Side-chain changes in a minibinder for a Nocardiaceae peptidase

The starting design is a 94-residue minibinder that sits with its fifth helix and a neighboring loop against a peptidase from Nocardiaceae. The target sequence may be a single domain of that enzyme.

Target: MKMFLASYRFGDHVEKFLALTGTPGRVAVIASAADGWPSAARQSAVTTELRDLRAIGFDPYELDLRSFIDRPEQLAKELDRYGTVWVRGGNTFVLRAQLSRSGADGAIARRVREGTLIYGGYSAGACVVSTTLRGIEAADDPEEVLPATGTEVAWNGLGLIDFAIVPHFGSILDDNGSGPKMVSQYQRENVPYRTLTDEQVVVIDGELPILL

Starting design: GKLEQIKGADEVKRFLMGQDAKKLTLDDLYKFAKDNPDVMKQLNLTDDDLEELLKGILAFFKLYKALGWTPKIVKQLMMDFIMNKLEEFEARKQ

In silico complex, binder last:
Amino acid sequence: MKMFLASYRFGDHVEKFLALTGTPGRVAVIASAADGWPSAARQSAVTTELRDLRAIGFDPYELDLRSFIDRPEQLAKELDRYGTVWVRGGNTFVLRAQLSRSGADGAIARRVREGTLIYGGYSAGACVVSTTLRGIEAADDPEEVLPATGTEVAWNGLGLIDFAIVPHFGSILDDNGSGPKMVSQYQRENVPYRTLTDEQVVVIDGELPILL
Amino acid sequence: GKLEQIKGADEVKRFLMGQDAKKLTLDDLYKFAKDNPDVMKQLNLTDDDLEELLKGILAFFKLYKALGWTPKIVKQLMMDFIMNKLEEFEARKQ
Repeated sequence: MKMFLASYRFGDHVEKFLALTGTPGRVAVIASAADGWPSAARQSAVTTELRDLRAIGFDPYELDLRSFIDRPEQLAKELDRYGTVWVRGGNTFVLRAQLSRSGADGAIARRVREGTLIYGGYSAGACVVSTTLRGIEAADDPEEVLPATGTEVAWNGLGLIDFAIVPHFGSILDDNGSGPKMVSQYQRENVPYRTLTDEQVVVIDGELPILL
Repeated sequence: GKLEQIKGADEVKRFLMGQDAKKLTLDDLYKFAKDNPDVMKQLNLTDDDLEELLKGILAFFKLYKALGWTPKIVKQLMMDFIMNKLEEFEARKQ
């Protein structure tokens, strides 16, 4: 299982992402965490992700999960064209809902477990791979799910890792103190967790997660 | 990143969030930059690159304030804009 889990972009460890992927090829960019944003804001986010991945040698394409709602077999066939997914930040609950509605949650999780797909993601794109999304409501508003997706919030993650991620720890991007609130909740509830500064990443190459 | 390591990050945030978007000017941003020399030293920009950066920040701030986007969206996109510009400026030095 190969995963690169960051807080903001690649952190200080773009070289570790490249080491996971080997020769850069096609990468599917998932910006569903931004589906509740105004159209221009979402487009700016997609453009940035494509630019960043091109700059390090990938051939990136947006995989817009909204085109695959209720079409999970078509989503799975499209996903097979890529060796890597890159999942950007935004609202974790909106992302989780769109993964469910398109069937991408099961399709990605299966391929990552089998070792046929490399997972990269940051912020919401990192948080979503945990077993639970409980605690993330300190940072991301679950009430955005219904207006953005027409469906109810899901509190389960993809279940690819057994700890929660607290992103943007000590960052200007966390000016509401969401990180400390999440840590307090996880400590109180005995939920395993790891904080990430915007420079840090978790790399999984096999079974053991490595914090860098 | 560079922005998380800058001692004035909270001051930058408070400054921008306290501004009336209709009244904010490029001169206001230059004054803030001069009042925060540690930030400017870490960025190490030419005068032209600093002007380009500050004009872009002003445009982002006025657009997003006028459109009523949430502070979270504005911060994420502003961070993306600033980082893209800093990378562009560094590439020009090569």

In the binder's loop, Trp69 rests on target Pro38, Ala40 and Ala41. Along helix 5, Ile73, Gln76 and Leu77 gather around target Trp37, while Met79 and Met83 lie against target Tyr8. The helix also forms salt bridges: Lys72 to target Asp140, Lys75 to target Asp175, Asp80 to target Arg9 and Arg88, and Glu87 to target Arg9.

All structures and effects on binding here are computed predictions, with nothing measured. Each round makes one change to the current lead, the best binder so far, and is judged against it.

1. Q: What does changing lysine 13 to arginine, in helix 1, do?

A: The variant is about as good a predicted binder as the starting design, which remains the current lead. Lys13 has no stable contact with the target, whereas Arg13 forms a salt bridge with target Asp175. Elsewhere, Ile73 gains contact with target Pro38, but Met79 leaves target Tyr8, and backbone hydrogen bonds involving target Ala139 and Tyr8 disappear. The gains and losses may cancel.

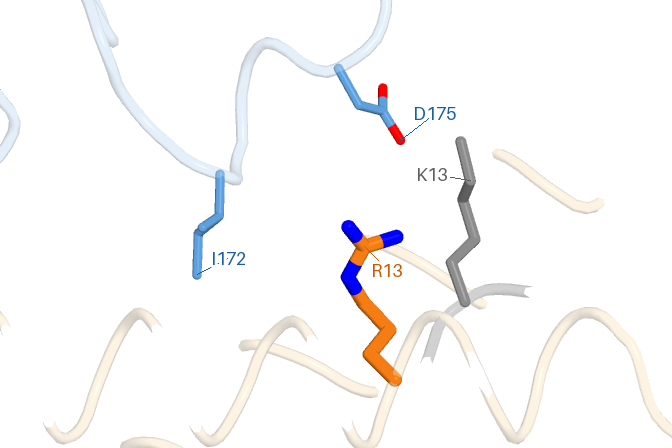
Lysine 13 (gray) to arginine (orange), with target Ile172 and Asp175 in blue and the old binder laid onto the new pose. Throughout, dashed lines are the polar contacts of just the one model drawn; a bond that most other predictions lack is treated as absent in the text.

2. Q: How does isoleucine 73 to phenylalanine, in helix 5, fare?

A: It makes a poorer predicted binder and is set aside. Ile73 sits against target Trp37, but with phenylalanine the binder cannot be placed reliably. The larger, rigid ring may not fit where the branched side chain does.

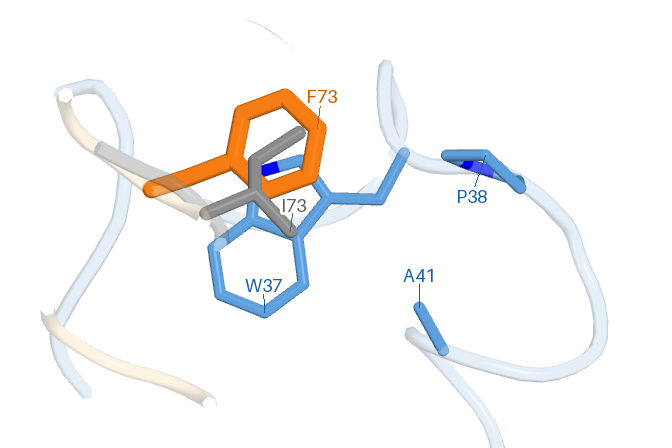
Isoleucine 73 to phenylalanine, with target Trp37, Pro38 and Ala41.

3. Q: What about tryptophan 69 to methionine, in the loop?

A: The result is a poorer predicted binder, so tryptophan stays. Its broad ring covers target Pro38, Ala40 and Ala41, a nonpolar patch that a thin, flexible methionine would probably cover less well. The variant's position on the target is too uncertain to check this.

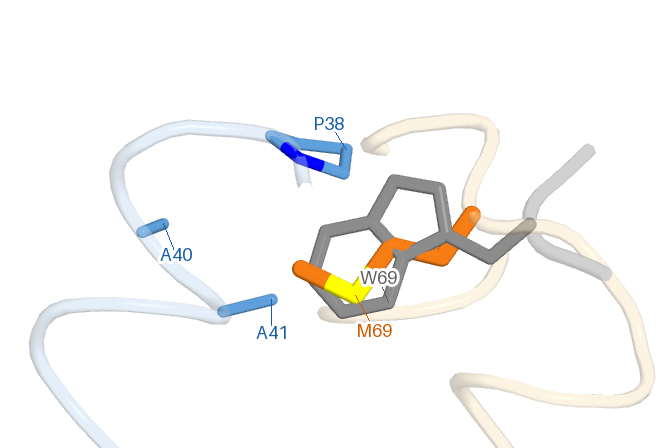
Tryptophan 69 to methionine, with target Pro38, Ala40 and Ala41.

4. Q: What comes of changing leucine 3 to serine, near the start of helix 1?

A: This gives a far better predicted binder, which becomes the current lead. Leu3 makes no lasting contact, while Ser3 lies against target Asp12. A small polar side chain plausibly suits this acidic loop better than a greasy one. The gain comes even though Asp10 approaches the like-charged target Asp198 and Met79 loses target Leu173, so the contacts do not fully explain its size.

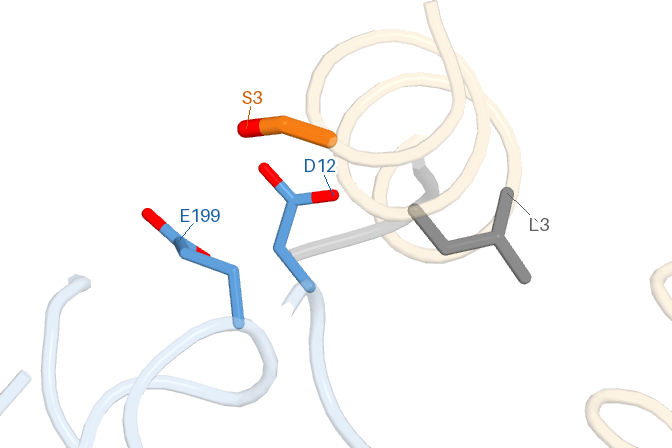
Leucine 3 to serine, with target Asp12 and Glu199 and the old binder overlaid on the new pose.

5. Q: At the same position, what does serine 3 to arginine do?

A: The design becomes a far poorer predicted binder, and serine is kept. Where Ser3 simply touches target Asp12, Arg3 forms salt bridges with target Asp12 and Glu199. Those pairings look favorable and do not account for the drop. Since both leucine and arginine trail serine, small size may matter more here than complementary charge.

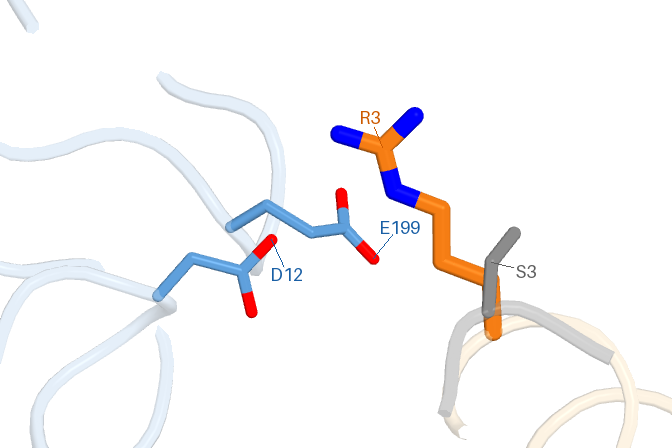
Serine 3 to arginine, with target Asp12 and Glu199 and the old binder overlaid on the new pose.

6. Q: How does lysine 75 to glutamine, in helix 5, turn out?

A: The variant is a better predicted binder and takes over as the current lead. Lys75 forms a salt bridge with target Asp175, while Gln75 has no consistent partner at this stage, so the contacts offer no direct explanation. Exposed salt bridges are often worth little because water competes for both charges, which may make this one easy to give up.

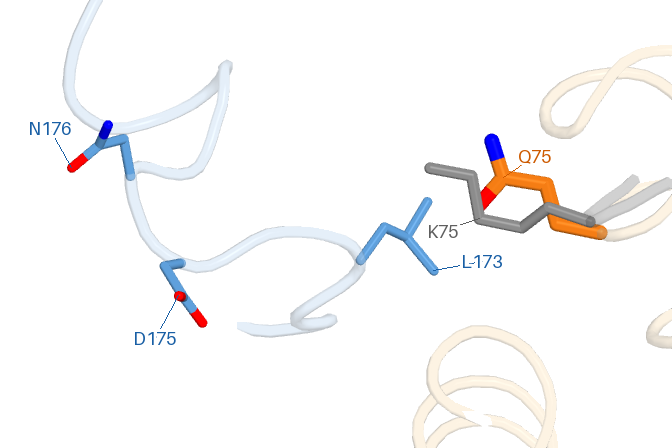
Lysine 75 to glutamine, with target Leu173, Asp175 and Asn176.

7. Q: Farther along helix 5, what follows from methionine 83 to glutamate?

A: A far poorer predicted binder results, and the change is dropped. Met83 leans on target Tyr8, and the glutamate variant has no dependable modelled placement. Methionine generally suits aromatic rings, whereas a carboxylate there would probably shed water and get little in return.

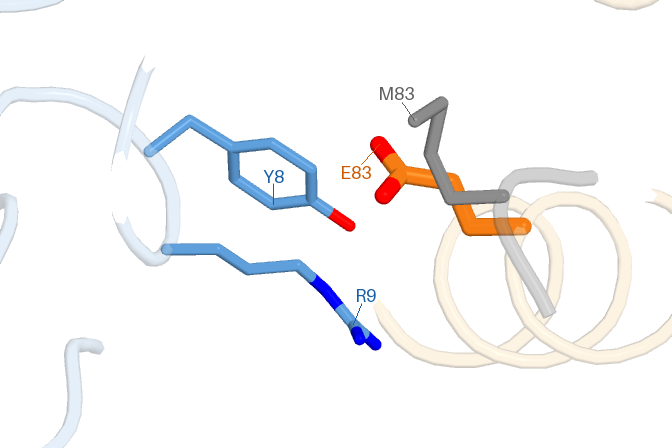
Methionine 83 to glutamate, with target Tyr8 and Arg9.

8. Q: Next door, what is the effect of asparagine 84 to glutamine?

A: It yields a far poorer predicted binder and is not kept. In the current lead, Asn84 hydrogen-bonds to target Arg9 and Arg51. Gln84 still touches target Arg51 but makes neither bond, suggesting that one extra carbon puts the amide out of position. Asp80 gains contact with target Thr48, but in helix 1, Lys2 loses target Asp12 and Ile6 loses target Gly11 and Asp198.

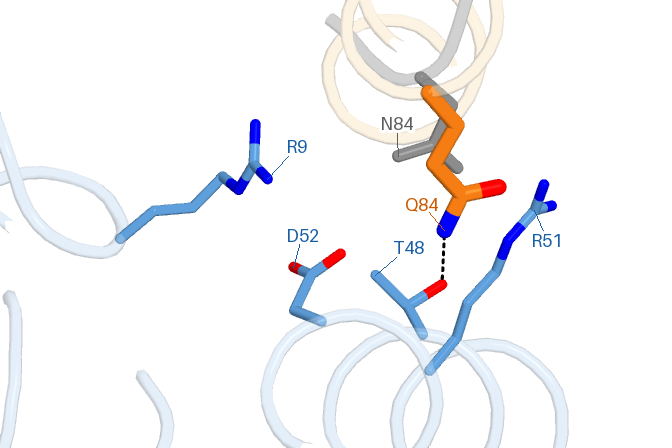
Asparagine 84 to glutamine, with target Arg9, Thr48, Arg51 and Asp52.

9. Q: And asparagine 84 to glutamate?

A: This too is a far poorer predicted binder, so asparagine stays. Glu84 trades the hydrogen bonds for a salt bridge with target Arg51, but brings its negative charge close to target Asp52. Asp80 also loses its salt bridge and backbone hydrogen bond with target Arg9. Both replacements are longer than asparagine, which points to reach as the shared problem.

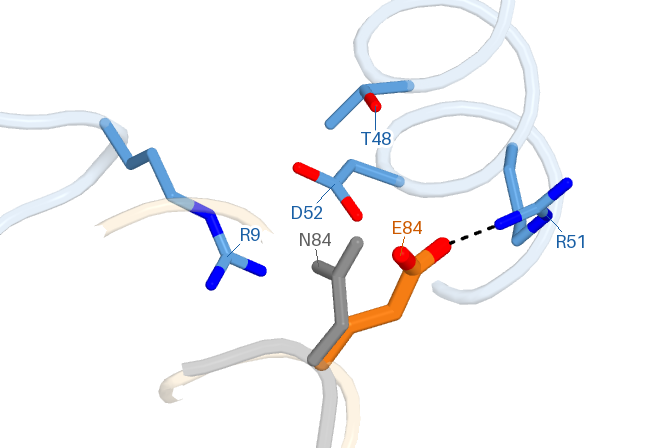
Asparagine 84 to glutamate, with target Arg9, Thr48, Arg51 and Asp52.

10. Q: Back in helix 1, how does lysine 13 to valine fare?

A: Valine makes a better predicted binder, and this is now the current lead. Lys13 only grazes target Leu173 and Asp198, whereas Val13 settles against target Ile172. Asp10 and Gln75 also gain hydrogen bonds to that isoleucine's backbone. A compact nonpolar side chain seems to let both helices engage this target loop.

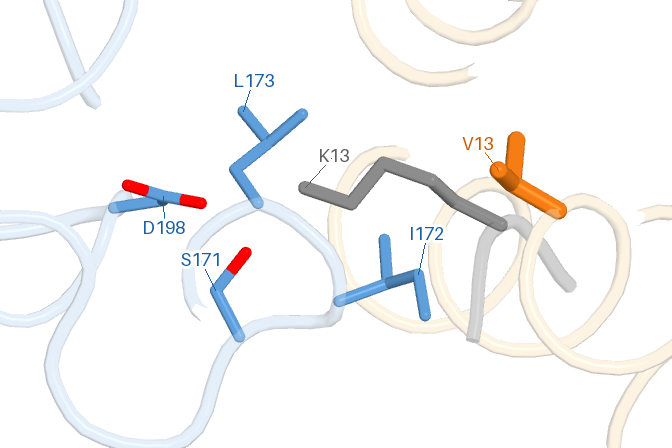
Lysine 13 to valine, with target Ser171, Ile172, Leu173 and Asp198.

11. Q: What happens with methionine 83 to arginine, in helix 5?

A: The variant is a poorer predicted binder, and methionine is retained. Arg83 keeps the contact with target Tyr8, but Ser3 parts from target Asp12, Ile6 leaves target Asp198, and Asp10 loses a hydrogen bond to target Ser171. With both charges faring worse than methionine, the site appears to prefer a neutral, nonpolar group.

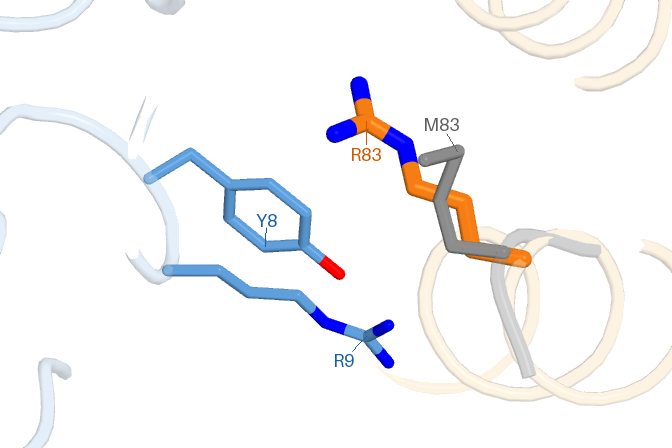
Methionine 83 to arginine, with target Tyr8 and Arg9.

12. Q: What does valine 13 to phenylalanine do in helix 1?

A: It produces a far poorer predicted binder, so valine stays. Val13 touches target Ile172, but Phe13 finds no stable partner. Lys2 and Ser3 also lose target Asp12, and Ile6 loses target Asp198. Being nonpolar is apparently not enough, and the ring's bulk may disturb how the helix sits.

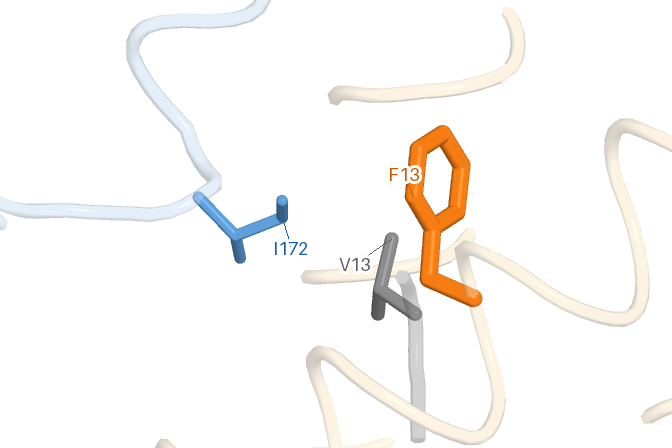
Valine 13 to phenylalanine, with target Ile172.

13. Q: One residue along, what about arginine 14 to valine?

A: This is a poorer predicted binder, and the current lead stands. Either side chain touches target Ile172. With valine, Asp10 and Val13 gain target Leu173 and Glu11 gains target Ile172, but Lys2 and Ser3 lose target Asp12 and Ile6 loses target Glu199. The trade suggests that contacts at the start of helix 1 are worth more than extra ones farther along.

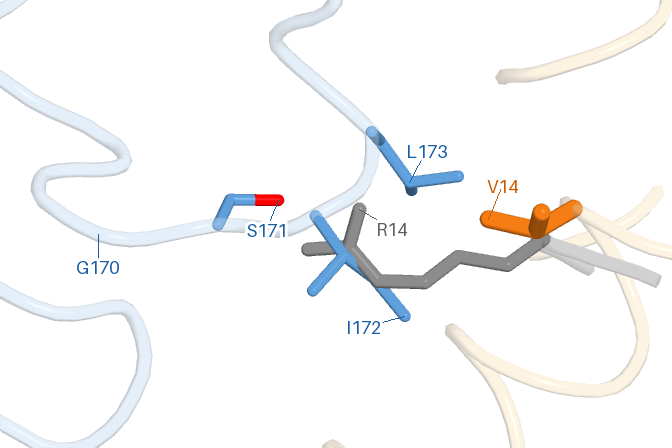
Arginine 14 to valine, with target Gly170, Ser171, Ile172 and Leu173.

14. Q: How does aspartate 80 to glutamate, in helix 5, turn out?

A: The design is a far poorer predicted binder and is set aside. Asp80 hydrogen-bonds to target Tyr8, touches target Thr48, and holds target Arg9 through a salt bridge and a backbone hydrogen bond. Glu80 has only a salt bridge with target Arg88. Helix 1 also gains contacts with target Ile172 and Leu173 while losing others with target Asp12, Asp198 and Glu199. The charge is unchanged, so the added length is the likely cause.

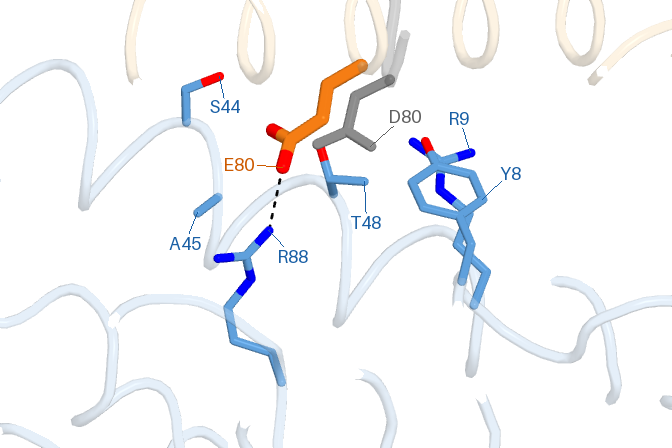
Aspartate 80 to glutamate, with target Tyr8, Arg9, Thr48 and Arg88 among the residues drawn.

15. Q: What is the effect of leucine 77 to glycine, in the same helix?

A: Glycine gives a poorer predicted binder, so leucine remains. Leu77 rests on target Ala41, and Gly77, lacking a side chain, keeps no regular contact. Glycine also tends to destabilize helices, which may add to the cost.

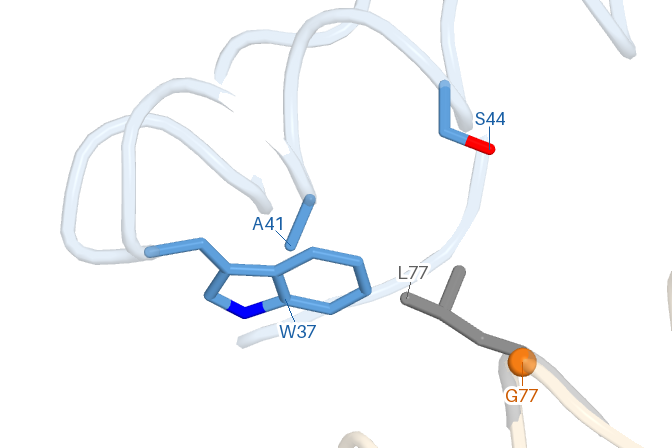
Leucine 77 to glycine, with target Trp37, Ala41 and Ser44.

The best design overall is the one from round 10, carrying leucine 3 to serine, lysine 75 to glutamine and lysine 13 to valine. It is a far better predicted binder than the start, and its interface is modelled with confidence.

Final design: GKSEQIKGADEVVRFLMGQDAKKLTLDDLYKFAKDNPDVMKQLNLTDDDLEELLKGILAFFKLYKALGWTPKIVQQLMMDFIMNKLEEFEARKQ

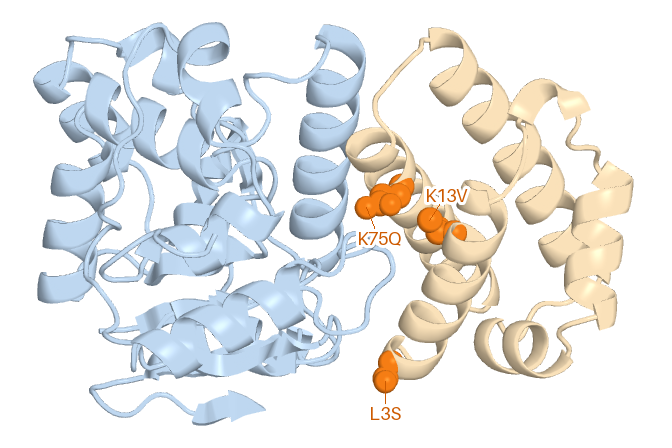
The whole final complex, with the target pale blue, the binder pale orange and the side chains that differ from the start as orange spheres.

Against this target, the predictions favor an interface carried by helix 5 and its neighboring loop. Nonpolar side chains cover two patches: Trp69, Ile73 and Leu77 on the target stretch from Trp37 to Ala41, and Met83 on target Tyr8. Short polar side chains, Asp80 and Asn84, meet the region around target Arg9 and Arg51, and neutral glutamine is preferred to lysine at binder position 75. On helix 1, the predictions favor a small serine at position 3 beside target Asp12, a compact valine at 13 against target Ile172, and arginine over valine at 14.

The changes they disfavor in the binder are extra bulk at 3, 13 or 73, less nonpolar surface at 69 or 77, longer side chains at 80 or 84, and either charge at 83. An added salt bridge is no assurance of better predicted binding, and a side chain that fits its site appears to count for more.